Client: The target is an HPt domain-containing protein from Cyanobacteriota.

Target sequence: MQSEHLQQIIEYYIEDTKDYLNRSEKDLLDLESLLKDREKMNGLGCHLKSIKGGAAMLGLGSIQSIAQCLEDVFRAIELCGSPIQADQKLKDLLMQVFYALKDLVGHLSESSGLTDEKAAQVMSEIEPVKESLIAHLNWLVKDSCPICRSEIAIASDSPEEIPSLDDLQSLIDELSLDSSST

Starting minibinder: MIILIFNFTRDDFVEFLKLLLRSVKKNPSASSEVLDFAKELEDEASDDEELKELTEEFEKAIKEIEKK

Consultant: All structures and binding outcomes here are computed, not measured.

Client: Take S23->Q/E33->L/K52->V. The binder's S23 rests on target Y12, E33 on target H5 and Q8, and K52 has no steady contact. Is this mutant predicted to bind more strongly or more weakly?

Consultant: More strongly, so it becomes the parent that later changes build on. Q23 keeps Y12, V52 stays clear, and L33 adds target I9. Leucine plausibly suits that greasy spot better than a charge, though no change is tested alone.

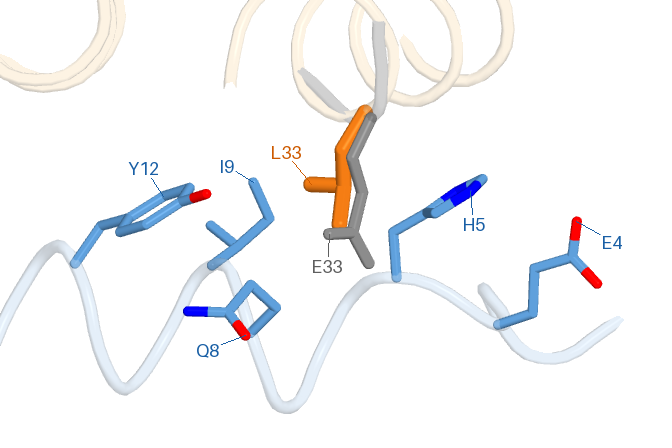
E33->L beside target H5, Q8 and I9, with the old side chain gray, the new one orange and target residues blue. Dashes in these pictures mark polar contacts in a single prediction; the text follows the consensus of the predictions, so the two can differ.

Client: M1->S/Q23->M alters a residue grazing the target's N-terminus and one lying on its Y12. True or false: this costs predicted binding.

Consultant: False; binding is retained, and the parent stays. S1 makes no steady contact, while M23 adds target Q8 and I9 without evident benefit.

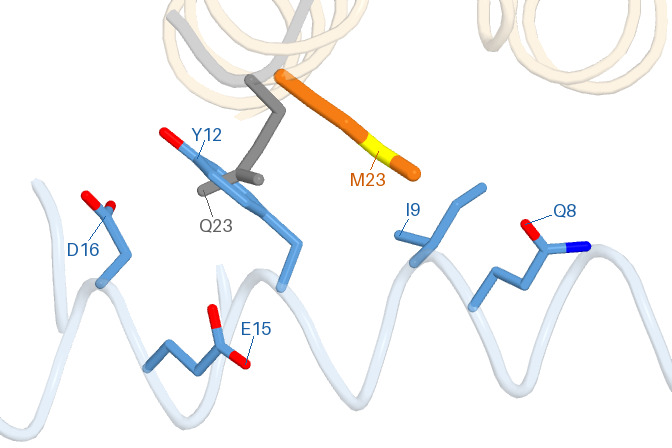
Q23->M with target Q8, I9 and Y12.

Client: L19 sits against target Y12, Y13 and D16, and D36 against target H5. Does L19->K/D36->S retain less predicted affinity than the parent?

Consultant: Yes, far less, and the model cannot place the binder reliably. Burying lysine's charge against two tyrosines is a likely cause, although S36 may contribute.

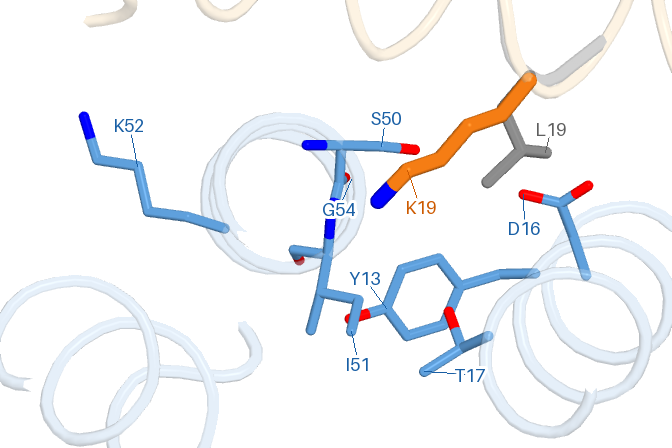
L19->K laid onto the parent's pose, near target Y13, D16 and S50.

Client: In the parent, E15 touches target K49 and S50, K18 target L171 and E174, and A61 target L175. Does E15->N/K18->D/A61->Y hurt predicted binding?

Consultant: Yes, it hurts, and the binder shifts. N15 keeps only K49, Y61 spreads to target D178 and S179, and D18 sits near E174. Repulsion between those two acids may be part of the cost.

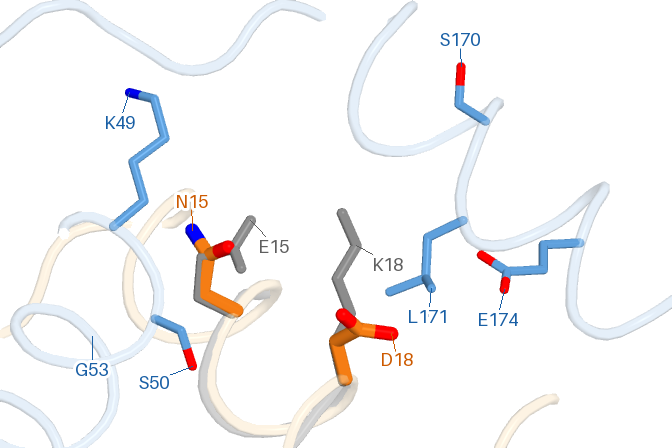
E15->N/K18->D with target K49, S50, L171 and E174.

Client: Consider L33->F/F37->L/L54->I. L33 covers target H5, Q8 and I9; F37 target S3, H5 and I9; and L54 target L168 and L171. Does it raise, lower or preserve modelled binding?

Consultant: Lowers it sharply, leaving no trustworthy arrangement of the complex. All three remain hydrophobic, so shape probably matters, but I cannot single out one change.

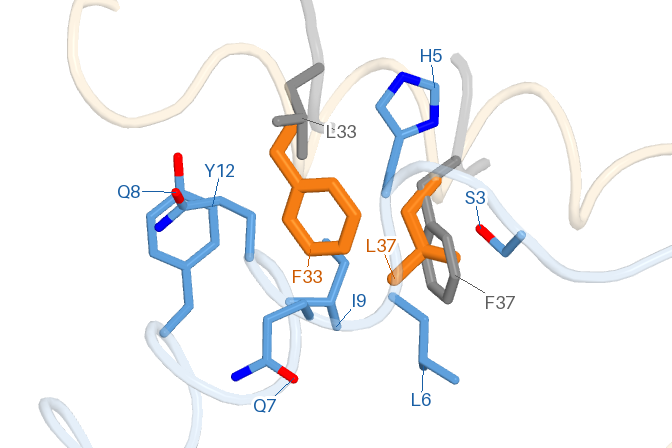
L33->F/F37->L laid onto the parent's pose, near target H5, Q8 and I9.

Client: T9 touches target P159, and E15 target K49 and S50. R22 forms salt bridges with target D16 and E174 and hydrogen bonds with Y20 and S50. Is T9->I/E15->W/R22->L a stronger or weaker binder in the predictions?

Consultant: A much weaker one. I9 loses its contact, W15 adds target C46, and L22 only brushes Y20. Leucine can form none of arginine's polar bonds, which probably explains much of the drop.

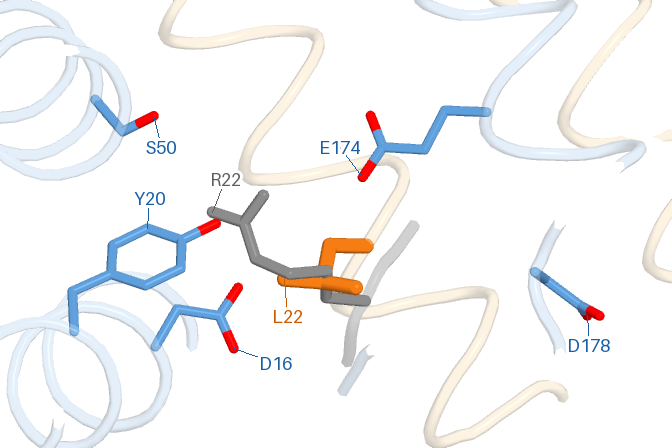
R22->L with target D16, Y20, S50 and E174.

Client: F8 lies on target M57, E15 on target K49 and S50, and L20 on target I9. True or false: F8->I/E15->N/L20->M is expected to lose binding.

Consultant: True, and heavily. I8 touches A56 and M57, M20 keeps I9, and N15 loses S50. The binder's D11 also nears target E71, a like charge. These modest differences don't fully explain the loss.

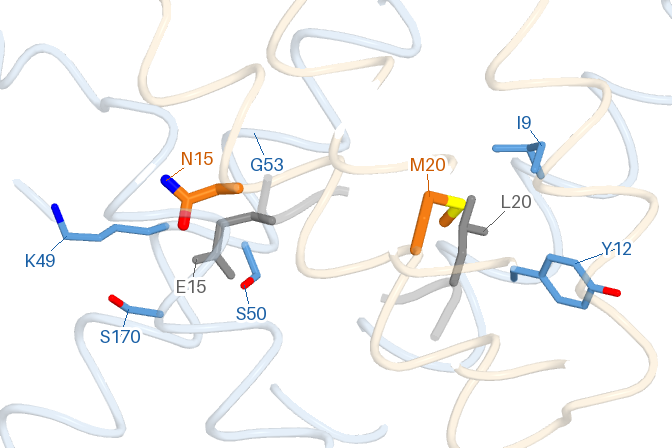
E15->N/L20->M with target I9, K49 and S50.

Client: L19 contacts target Y12, Y13 and D16, while A30 touches Y12. Does L19->M/A30->R hold less predicted affinity?

Consultant: No, it holds more and becomes the new parent. M19 keeps the same neighbours, R30 adds a salt bridge to target E15, and the binder's Q23 now hydrogen-bonds to target D16. Flexible, uncharged methionine may fit the tyrosines well while arginine pairs with the acid; either could account for the gain.

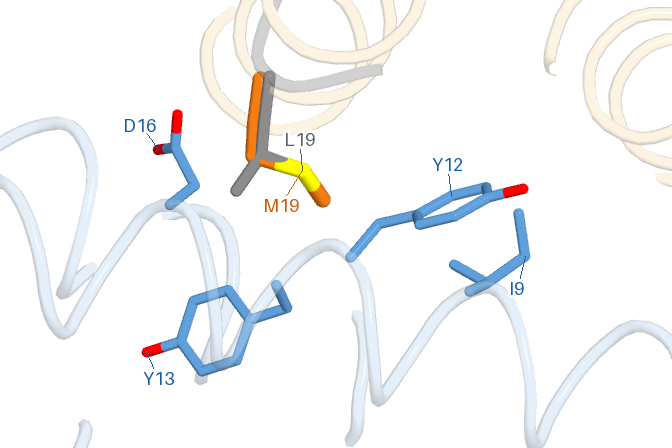
L19->M with target Y12, Y13 and D16.

Client: D12 forms a salt bridge with target K52 and touches G53 and A56. F13 rests on target M57, and D36 on target H5. Does D12->E/F13->L/D36->E harm modelled binding?

Consultant: Yes, it does. E12 loses K52, L13 still meets M57, and E36 hydrogen-bonds to H5. The missing bridge or the missing aromatic ring could be responsible.

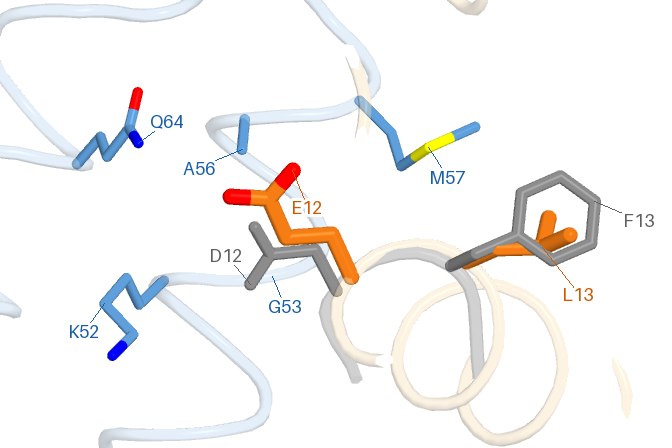
D12->E/F13->L with target K52, A56 and M57.

Client: Consider F13->A/L33->F, where F13 meets target M57 and L33 target H5, Q8 and I9. Does predicted binding rise, fall or hold?

Consultant: It falls. A13 still touches M57 and F33 adds target Y12, but the hydrogen bond from the binder's Q23 disappears. Both mutants that shrink F13 fare worse, as do both carrying F33, so either change is suspect.

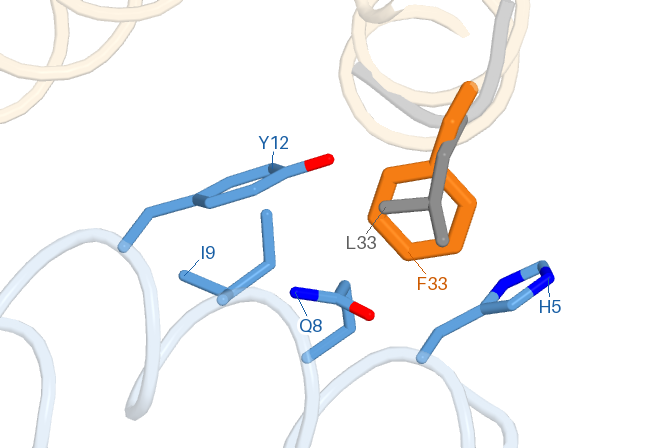
L33->F with target H5, Q8, I9 and Y12.

Client: D12 pairs with target K52, and R22 bonds to target D16, Y20 and S50. Which describes D12->E/R22->K in the model, stronger or weaker?

Consultant: Far weaker. E12 stays against K52 without the salt bridge and hydrogen-bonds to target Q64. K22 merely grazes target Y20 and L171. Charge alone seems insufficient there: arginine's broad tip can bond to several partners at once.

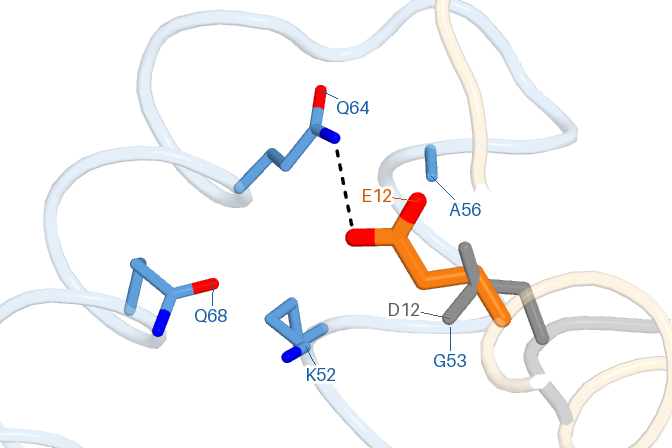
D12->E with target K52, A56 and Q64.

Client: I2 skims target L6, I3 lies on target L6 and M57, and P28 has no steady contact. True or false: I2->P/I3->H/P28->K costs predicted binding.

Consultant: True, a great deal, and the binder docks differently. P2 and K28 make no steady contact, and H3 just brushes target E174. The contacts don't reveal which change is responsible.

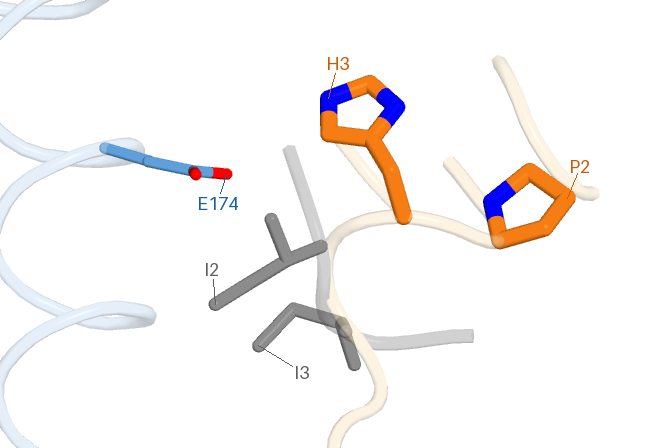
I2->P/I3->H near target E174, with the old binder laid onto the new pose.

Client: Does I2->P/I3->H alone, altering the same residues by target L6 and M57, retain less predicted affinity than the parent?

Consultant: No, about the same, although neither new residue holds onto the target. That implicates P28->K in the previous loss, at least in that combination. Proline may help shape the start of the binder's second helix.

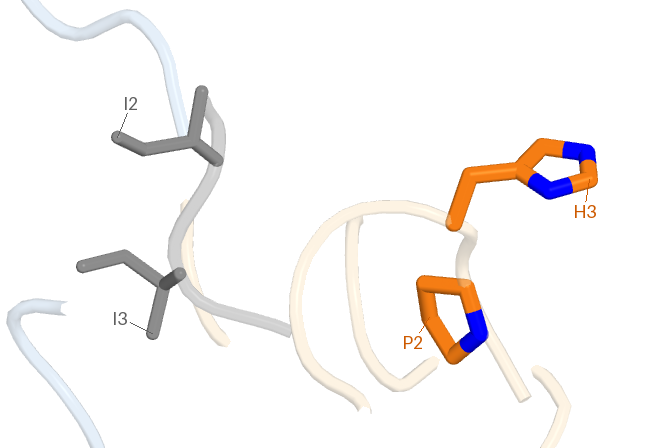
I2->P/I3->H with the old binder laid onto the new pose and no target residue close enough to draw.

Client: L4 grazes target M57, L33 covers target H5, Q8 and I9, and A61 touches target L175. Does L4->F/L33->I/A61->V hurt predicted binding?

Consultant: No, it is essentially unchanged, so the parent stays. F4 has no steady contact, I33 gives up I9, and V61 moves to target I172. Position 33 apparently accepts either of these medium-sized aliphatic residues.

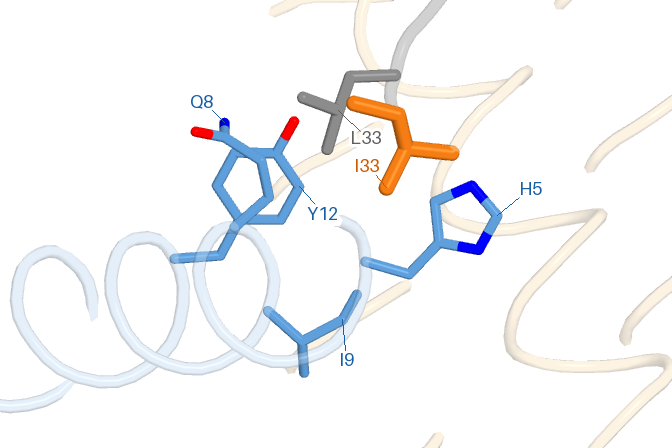
L33->I with target H5, Q8 and I9.

Client: Consider I5->N/D36->E/A61->I. I5 has no steady contact, D36 touches target H5, and A61 target L175. Is expected binding raised, lowered or preserved?

Consultant: Preserved. N5 stays clear, E36 hydrogen-bonds to H5, and I61 keeps L175. These positions seem tolerant, making D36->E an unlikely cause of the loss when it accompanied F13->L.

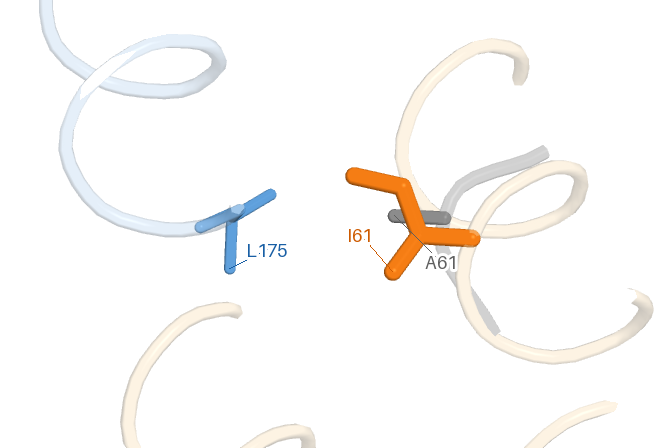
A61->I with target L175.

Client: F8 rests on target M57, and D12 pairs with target K52. Is F8->A/D12->E predicted to be stronger or weaker?

Consultant: Neither; it binds equivalently. A8 touches target A56 and M57, and E12 stays against K52 without the salt bridge. Both that bridge and F8's ring look dispensable here, which points to F13->L and R22->K in the earlier mutants containing E12.

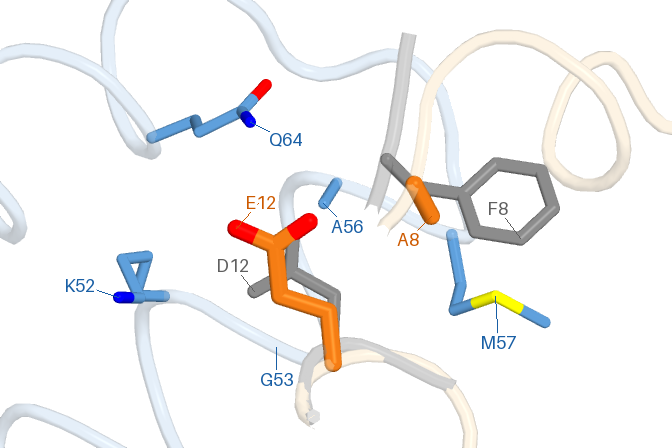
F8->A/D12->E with target K52, A56 and M57.

Client: I2 skims target L6, I5 has no steady partner, and D36 meets target H5. True or false: I2->P/I5->N/D36->E costs modelled binding.

Consultant: False; binding is retained. P2 brushes target M1, N5 stays clear, and E36 remains on H5. The binder's N-terminal residues appear to contribute little.

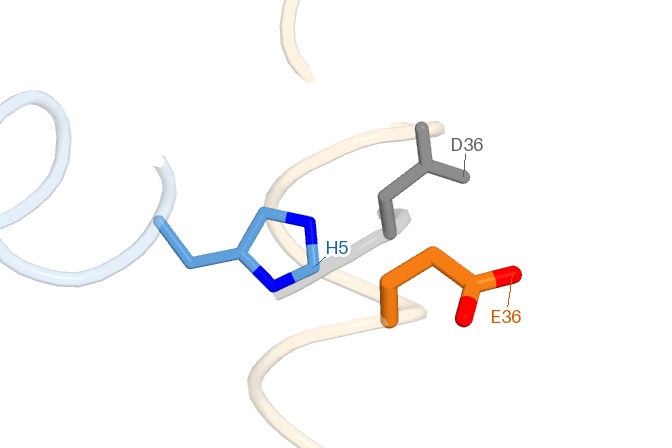
D36->E with target H5.

Client: D11 lies near target D167, a like charge, and F58 grazes target L171 and L175. Does D11->L/F58->L retain less predicted affinity?

Consultant: No, it retains the same. L11 brushes target K49, P163 and D167, while L58 settles on L175. Removing the like charge brings no evident gain, perhaps because the repulsion is mild.

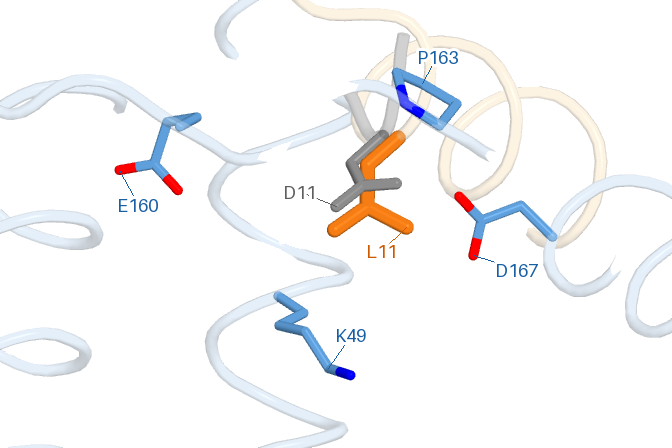
D11->L with target K49, P163 and D167.

Client: Which design comes out best overall?

Consultant: The parent carrying S23->Q/E33->L/K52->V and L19->M/A30->R. It is predicted to bind better than the start, with a confidently modelled interface.

Final sequence: MIILIFNFTRDDFVEFLKMLLRQVKKNPSRSSLVLDFAKELEDEASDDEELVELTEEFEKAIKEIEKK

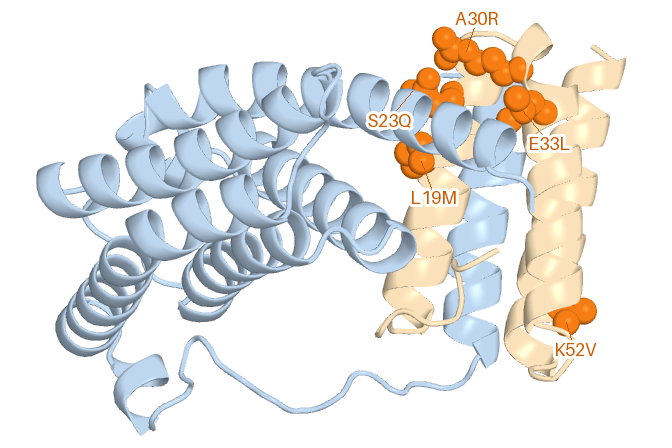
The final complex, with the target pale blue, the binder pale orange and the side chains that differ from the start as orange spheres.

Client: What does this target want from a binder?

Consultant: The predictions favor a hydrophobic face supported by well-placed polar bonds. On the binder's first helix, that means aromatic F13 on target M57, uncharged methionine or leucine at 19 against target Y12 and Y13, and arginine at 22 for target D16, Y20 and S50. F16 lies on target I9, M57 and L58, but no mutant tests it.

On the second helix, they favor leucine or isoleucine at 33 beside F37, over target H5, Q8 and I9, and arginine at 30 facing target E15. Keeping the binder's E15, K18 and P28 also looks prudent.

They disfavor lysine at 19, an acid at 18 near target E174, smaller residues at 13, phenylalanine at 33, and leucine or lysine at 22. Each of these appears only alongside other changes, so the individual attributions remain inferences.